# Redesigning a nanobody against a Fusobacterium PepSY-like protein

A lysine projected from a helix in the middle of the binding site, its long stem open to hydrophobic packing and its charged tip to hydrogen bonds. It belonged to the target, a beta-lactamase-inhibitor-like PepSY-like domain-containing protein from Fusobacterium.

Target sequence, possibly a single domain: MKKLLIISLFIISALSFADNNPYDYVEDKLQLKYVELTDGKNKLDIDDIDVGSFNNKIYVNMEVEAFSGDGGWSKFDKASYDKIATQIADDIRKMTNTSDKIEITLVLEREIGKDMLLHEGEY

Starting nanobody: QVQLQESGGGLVQAGGSLRLSCAASGSISNIDVMGWYRQAPGKQRELVAAINNIGITKYANSVKGRFTISRDNAANTVYLQMNSLKPEDTAVYYCNVFALLLSGEVGDYWGQGTQVTVSS

Folding the sequences together gives this model.
């Protein structure tokens, strides 16, 4: 609930600054570089990556998709996910010249079922 | 370090065509994304087109159907074929490369820009 309110405020803030969003450039690069999550055995297709800031902290919302269920997330190697999330955070820090930790939220969009929070962490 | 060599800009009449190219050189392991941004006077820089290392592309809505991005991975070169040019395409076009260096560091590199002027 509280984290969803922060994500909602981030989305509203991004819409308020859509023509001047300083993270459009970052999003373009990330969306082209990161097209899937894989641990070598399991795959999740990345549908979208949104980047913004709130209270001088950078937030990332990463959306993966599945038909139903958890998309295979329960079988996905979490250490492999943390490596990918760290790479995304490092790329953002390079592109924005910051050294801050970055909050990354992973959300599953399902054709059958509601959206599902899979993971959130700071990287 | 990476150097970008841009070419292909100039003056063209509306309805004409130009082809931009940008060659990247240096201690590069892999180029993840290559592309073109543009900036007209008094406006913010905007994406024109970008392409990843397996050919997935992204285009600004204003150029879809008129511009085509392509890359030659062996030559580390990106091209932008600009057809049906309009006066509103007038801008400085910047090559951009997002790359993994041989050092293991990721880098974001920009060309110096090339002027495209479309007269009516």
């Amino acid at each position: 609930m509280k984290k969803l309110l922060i994500i909602s405020l981030f989305i509203i803030s991004a819409l308020s600054f859509a023509d001047n969003n300083p993270y459009d450039y970052v999003e373009d690069k990330l969306q082209l570089k990161y097209v899937e999550l894989t641990d070598g055995k399991n795959k999740l297709d990345i549908d979208d990556i949104d980047v913004g800031s709130f209270n001088n902290k950078i937030y990332v919302n990463m959306e993966v998709e599945a038909f139903s269920g958890d998309g295979g997330w329960s079988k996905f190697d979490k250490a492999s996910y943390d490596k990918i999330a760290t790479q995304i955070a490092d790329d953002i820090r390079k592109m924005t010249n910051t050294s801050d930790k970055i909050e990354i939220t992973l959300v599953l969009e399902r054709e059958i079922g509601k959206d599902m929070l899979l993971h959130e962490g700071e990287y | 370090q990476v150097q970008l060599q841009e070419s292909g800009g100039g003056l063209v009449q509306a309805g004409g065509s130009l082809r931009l190219s940008c060659a990247a050189s240096g201690s590069i392991s892999n180029i993840d994304v290559m592309g073109w941004y543009r900036q007209a006077p008094g406006k913010q820089r905007e994406l024109v087109a970008a392409i990843n290392n397996i050919g997935i592309t992204k285009y600004a809505n204003s150029v879809k159907g008129r511009f085509t991005i392509s890359r030659d991975n062996a030559a580390n070169t990106v091209y932008l074929q600009m057809n049906s040019l309009k006066p509103e395409d007038t801008a400085v076009y910047y090559c951009n490369v997002f790359a993994l260096l041989l050092s293991g560091e990721v880098g974001d590199y920009w060309g110096q820009g090339t002027q495209v002027t479309v007269s009516s």

All structures and outcomes here came from calculation, and none from measurement. Residues are numbered sequentially along each chain, without an antibody numbering scheme.

That lysine, Lys29, shared its helix with target Tyr25, Asp28, Gln31, Leu32 and Lys33. The nanobody covered this helix with all three CDR loops and framework residues Tyr37 and Trp110, while CDR3 also reached a second helical patch at target Asp91, Lys94 and Met95. Each variant was made from the best nanobody so far, called the template.

## 1. Asp108→Glu

Asp108 in CDR3 lay against target Tyr25 and hydrogen-bonded to it. With glutamate there, the nanobody was predicted to bind far worse. It could not be placed reliably on the target, so its contacts were unknown. Since the charge was conserved, the extra methylene was the likely problem.

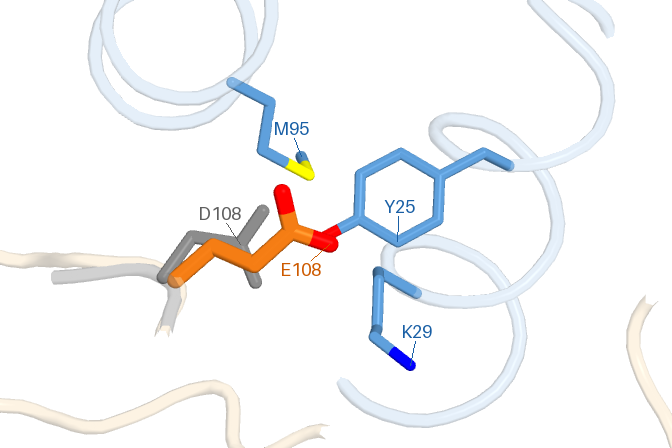
Asp108→Glu laid onto the template's pose near target Tyr25, Lys29 and Met95, with the old side chain gray, the new one orange and target residues blue. Dashes in these pictures mark polar contacts in a single prediction; the text follows the consensus of the predictions, so the two can differ.

## 2. Val33→Ile

In CDR1, Val33 nestled among target Lys29, Leu32 and Lys33. Isoleucine left predicted binding about the same, and the template stood. The larger side chain kept Lys29 and Leu32 but lost Lys33, so its added carbon apparently bought no useful packing.

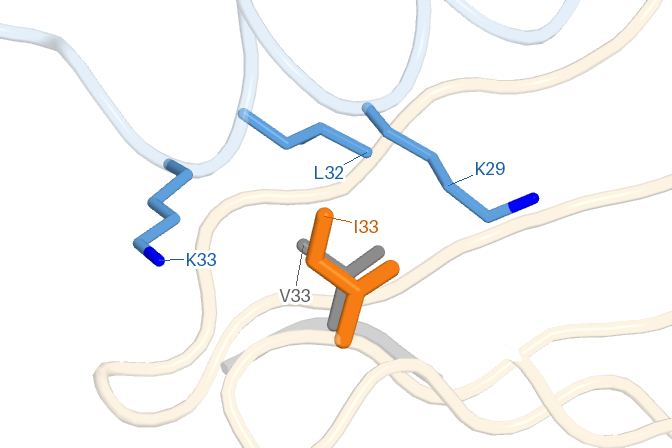
Val33→Ile beside target Lys29, Leu32 and Lys33.

## 3. Asp108→Gly

This change removed the side chain that hydrogen-bonded to target Tyr25 and rested on it. The calculation strongly disfavored the variant and found no dependable binding mode. Loss of the carboxylate, a more flexible CDR3 backbone, or both could have been responsible.

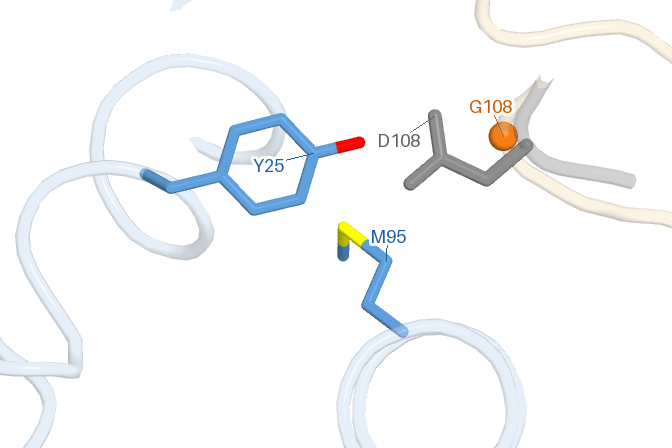
Asp108→Gly superimposed on the template's pose, with target Tyr25 and Met95.

## 4. Thr57→Val and Leu100→Gln

Thr57 in CDR2 only grazed target Leu32, and Leu100 in CDR3 had no consistent partner on the target. The double variant was a better predicted binder and became the template.

Val57 still only grazed Leu32, and Gln100 found no lasting contact. Elsewhere, target Tyr25 lost its hydrogen bond from binder Asn96 and its packing with binder Asp108. The contacts did not explain the gain, and neither change could be credited alone.

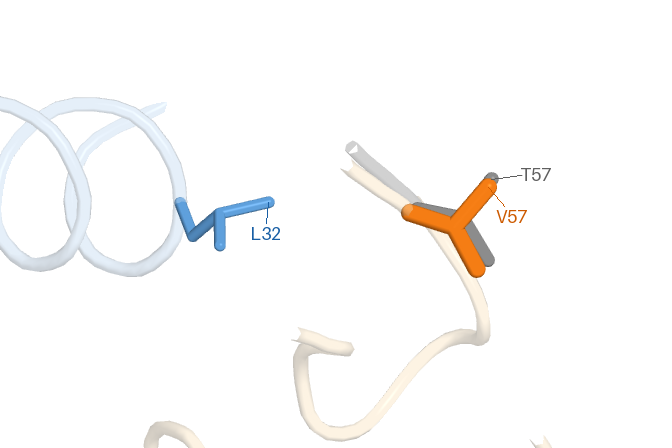
Thr57→Val near target Leu32.

## 5. Val33→Ile and Val57→Thr

Val33 now packed against target Leu32 and Lys33, while Val57, here returned to threonine, sat at the fringe of Leu32. This pair was predicted to bind worse and was dropped. Thr57 remained peripheral, but Ile33 traded Lys33 for Lys29, and binder Phe98 also left Lys33. Reduced packing around that lysine may have contributed.

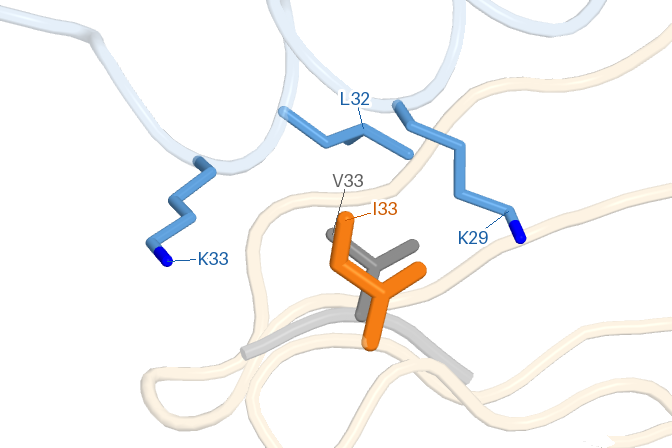
Val33→Ile with target Lys29, Leu32 and Lys33.

## 6. Asp108→Phe

In this template Asp108 leaned on target Met95. Phenylalanine made a much poorer predicted binder, with no trustworthy placement. An aromatic ring can pair well with methionine, but this position seemed to need a small polar group, as the glutamate and glycine variants had also suggested.

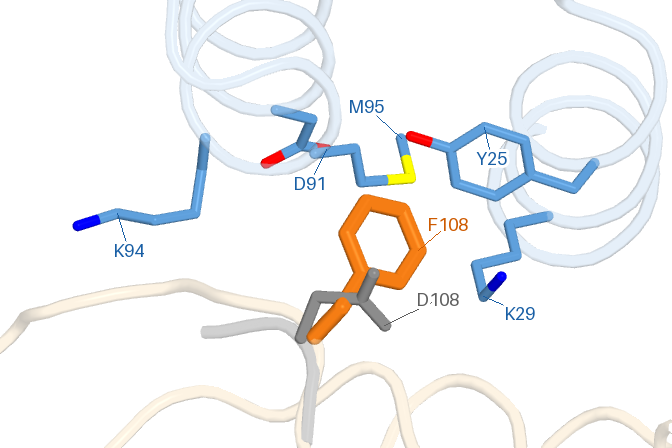
Asp108→Phe laid onto the template's pose among target Tyr25, Lys29, Asp91, Lys94 and Met95.

## 7. Ser29→Phe

The binder's Ser29, in CDR1, made no persistent contact with the target. The calculation was essentially indifferent to phenylalanine, and serine stayed. The ring found no partner either, probably because the position lay outside the interface.

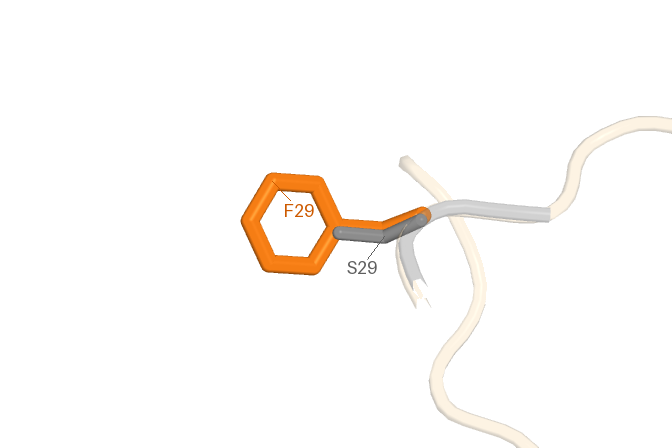
Ser29→Phe, with no target residue near enough to draw.

## 8. Asp32→Glu

Asp32 in CDR1 lay alongside target Lys33 and formed a salt bridge with it. The longer acid was disfavored by the calculation. Glu32 kept the packing but lost the salt bridge, presumably because its carboxylate no longer lined up with the amine. Packing also lapsed between binder Lys58 and target Asp28, and between binder Phe98 and target Lys33. A new hydrogen bond from binder Tyr37 to Asp28 apparently did not compensate.

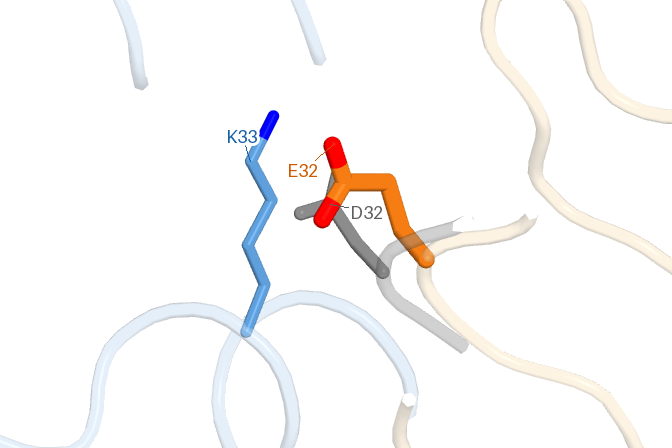
Asp32→Glu next to target Lys33.

## 9. Lys58→Asn and Gly107→Asp

Lys58 in CDR2 rested on target Asp28, formed a salt bridge with it and hydrogen-bonded to Gln31. Gly107 in CDR3 just brushed target Lys94. Predicted binding was far worse with the two changes, and no reliable complex emerged. Asparagine lacks lysine's reach and charge, while replacing a glycine can strain a loop, so either could have done the damage.

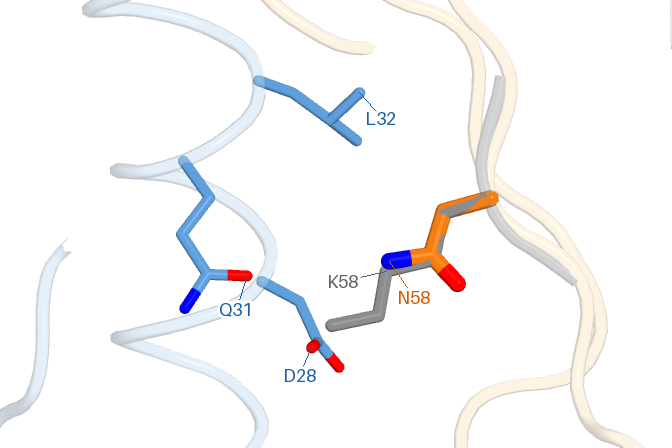
Lys58→Asn superimposed on the template's pose, with target Asp28, Gln31 and Leu32.

## 10. Val33→Ile

Val33, still against target Leu32 and Lys33, was now changed alone in the template carrying Val57 and Gln100. The result was a far poorer predicted binder. Ile33 again touched Lys29 and Leu32 and missed Lys33. Those same contacts had been harmless in the starting nanobody, so they did not explain the size of the penalty, which seemed to depend on the surrounding sequence.

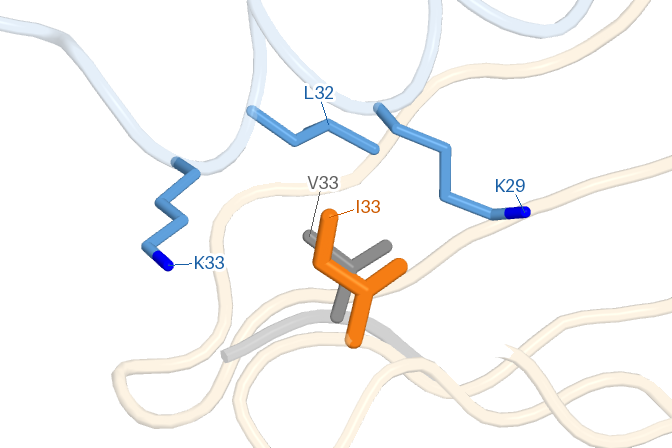
Val33→Ile facing target Lys29, Leu32 and Lys33.

## 11. Val33→Leu and Glu105→Ile

Val33 contacted target Leu32 and Lys33, and Glu105 in CDR3 formed a salt bridge with target Lys94. The calculation heavily disfavored this combination. Leu33 reached Lys29 as well as valine's two partners, but binder Phe98 lost Lys29, and Ile105 had no stable target contact. The missing salt bridge and crowding near Lys29 were both plausible causes.

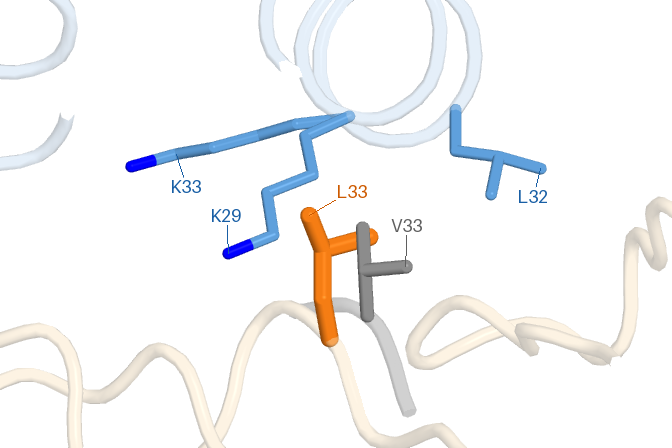
Val33→Leu among target Lys29, Leu32 and Lys33.

## 12. Ile56→Trp and Glu105→Phe

Ile56 in CDR2 skimmed target Leu32 and Val35, while Glu105 paired with target Lys94. With aromatics at both positions, the nanobody was predicted to bind much worse, and its placement became uncertain. As in the preceding variant, the acid facing Lys94 was gone, though tryptophan's bulk could equally have been at fault.

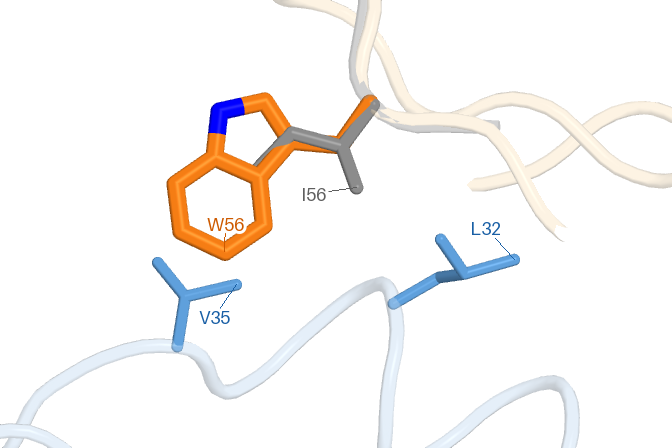
Ile56→Trp near target Leu32 and Val35.

## 13. Asn96→Leu and Val106→Ile

Both changes fell in CDR3, where Asn96 hydrogen-bonded to target Lys29 and Val106 lightly touched target Lys33, Asp91 and Lys94. This variant was a far poorer predicted binder and had no well-defined pose. Leucine cannot accept a side-chain hydrogen bond and may have left the Lys29 amine short of a partner, but its effect was not separated from that of Ile106.

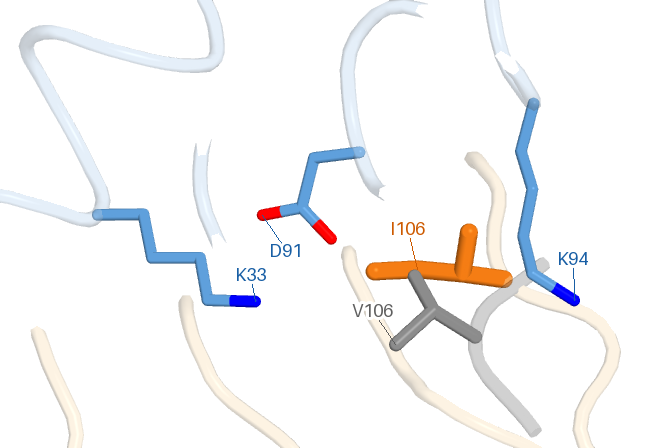
Val106→Ile with target Lys33, Asp91 and Lys94.

## 14. Ala99→Val

Ala99 in CDR3 had no regular contact with the target. The calculation favored valine, which joined Val57 and Gln100 in the template. Val99 made no steady contact itself, but binder Val106 now packed against target Asp91 and Lys94. The branched side chain may have acted indirectly, bracing the loop in a shape that suited the second patch.

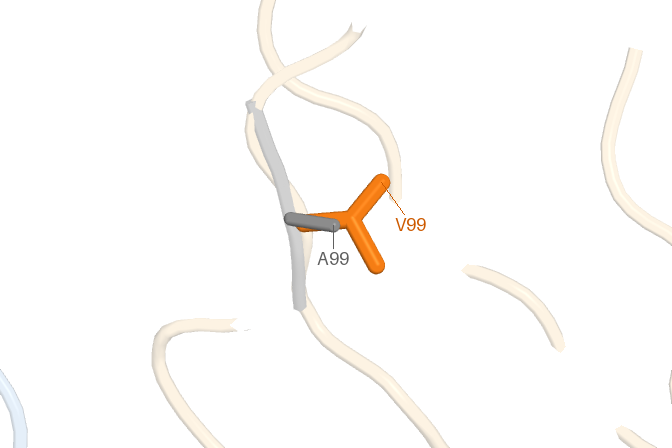
Ala99→Val, with no target residue close enough to be shown.

## 15. Asp108→Glu

In the new template, Asp108 once more lay on target Tyr25 and hydrogen-bonded to it. Glutamate was again predicted to bind far worse, without a credible docked position. The same result in two backgrounds strengthened the inference that side-chain length mattered here.

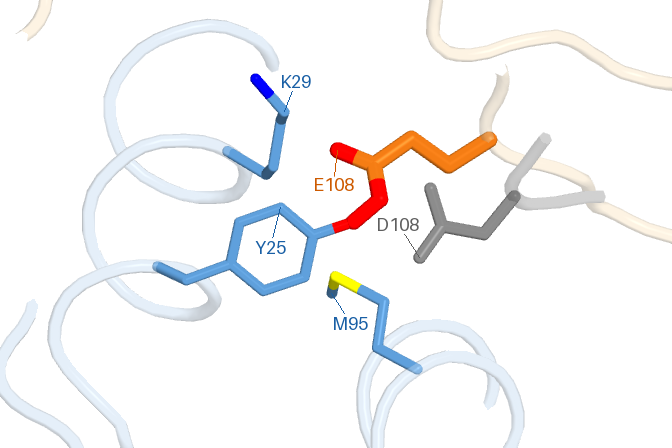
Asp108→Glu near target Tyr25, Lys29 and Met95.

## 16. Phe98→Leu

Phe98 in CDR3 spanned both helical patches, touching target Lys29, Lys33, Asp91 and Met95. Leucine was predicted to bind about equally well and was not adopted. It retained only Lys29 and Met95, suggesting that a smaller hydrophobic group could supply much of what the ring did.

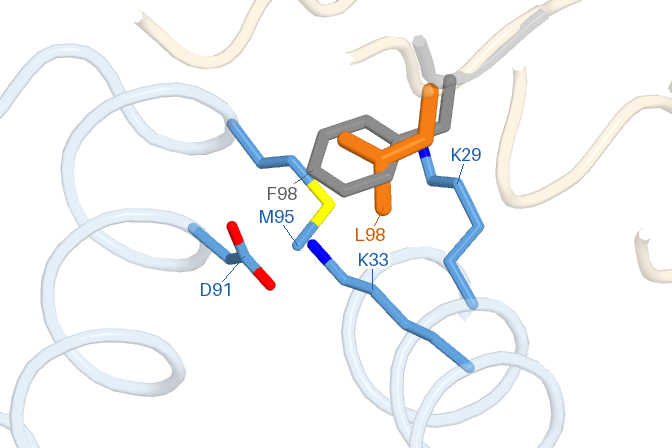
Phe98→Leu among target Lys29, Lys33, Asp91 and Met95.

## 17. Asn96→Thr

Asn96, at the base of CDR3, hydrogen-bonded to target Lys29. Threonine gave a better predicted binder and was carried forward. It kept the hydrogen bond and added packing against the lysine, probably because its hydroxyl and methyl groups suited a partner that is both polar and aliphatic. Nearby, binder Tyr37 gained a hydrogen bond to target Asp28, while binder Phe98 and Val106 lost their packing with target Lys29 and Asp91, respectively.

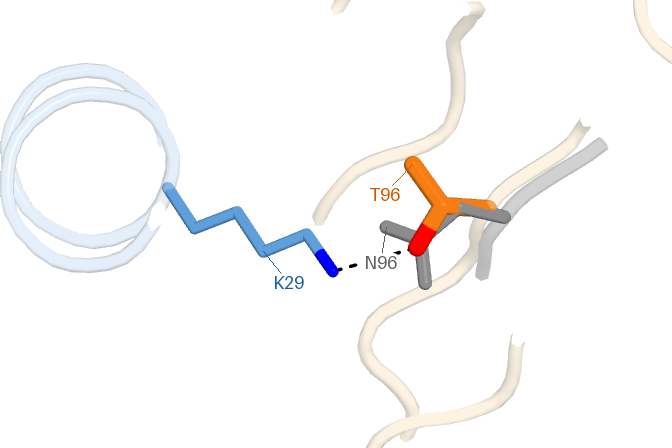
Asn96→Thr beside target Lys29.

## 18. Ile56→Leu

Ile56 made only glancing contact with target Leu32 and Val35. Leucine was neither favored nor disfavored to any clear degree, so the template was kept. Leu56 settled more fully against Leu32, but extra packing at this edge seemed to count for little.

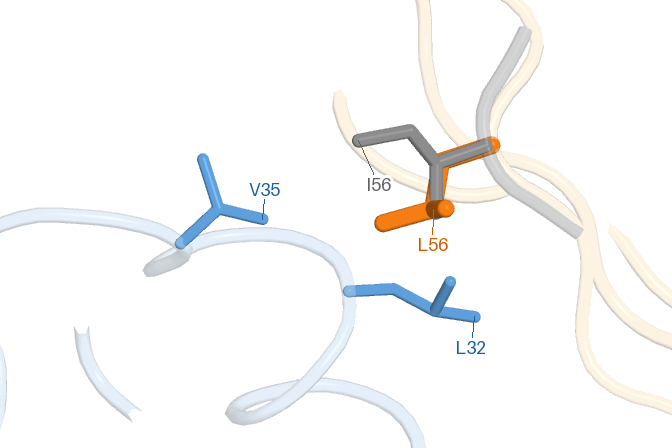
Ile56→Leu near target Leu32 and Val35.

## The resulting design

The best design was variant 17, which carried Thr57→Val, Asn96→Thr, Ala99→Val and Leu100→Gln. It was predicted to bind far better than the starting nanobody, and its interface was modelled with confidence.

Final sequence: QVQLQESGGGLVQAGGSLRLSCAASGSISNIDVMGWYRQAPGKQRELVAAINNIGIVKYANSVKGRFTISRDNAANTVYLQMNSLKPEDTAVYYCTVFVQLLSGEVGDYWGQGTQVTVSS

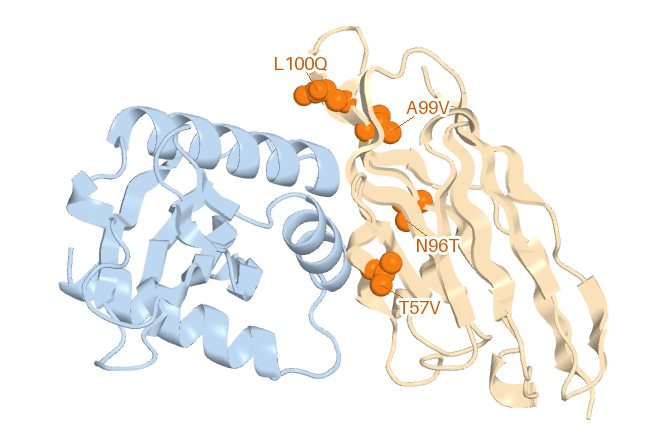
The whole final complex, with the target pale blue, the binder pale orange and side chains that differ from the start as orange spheres.

## What this target wants from a binder

The predictions favored short polar side chains around target Lys29. In the final model, binder Thr96 offered it a hydrogen bond and packing, while Asp108 formed a salt bridge with it and rested on target Met95. Glutamate, glycine and phenylalanine were all strongly disfavored at position 108.

Along the same helix, the favored arrangement matched charges, with binder Asp32 opposite target Lys33 and binder Lys58 opposite target Asp28 and Gln31. Variants lacking Lys58 or Glu105 fared badly, although each carried a second change, and the Glu105 salt bridge was absent from the final model.

For packing, the calculations favored a compact valine at binder position 33 and accepted phenylalanine or leucine at 98. Binder Tyr37 and Trp110 covered target Tyr25, and binder Asn52 hydrogen-bonded to the backbone of target Leu32, though none of these was varied. Valine at 99 was preferred to alanine, perhaps for shaping CDR3.

Overall, the predictions argued against lengthening the acids at 32 and 108, enlarging Val33 or, less certainly, replacing polar partners of the target's lysines with hydrophobic residues.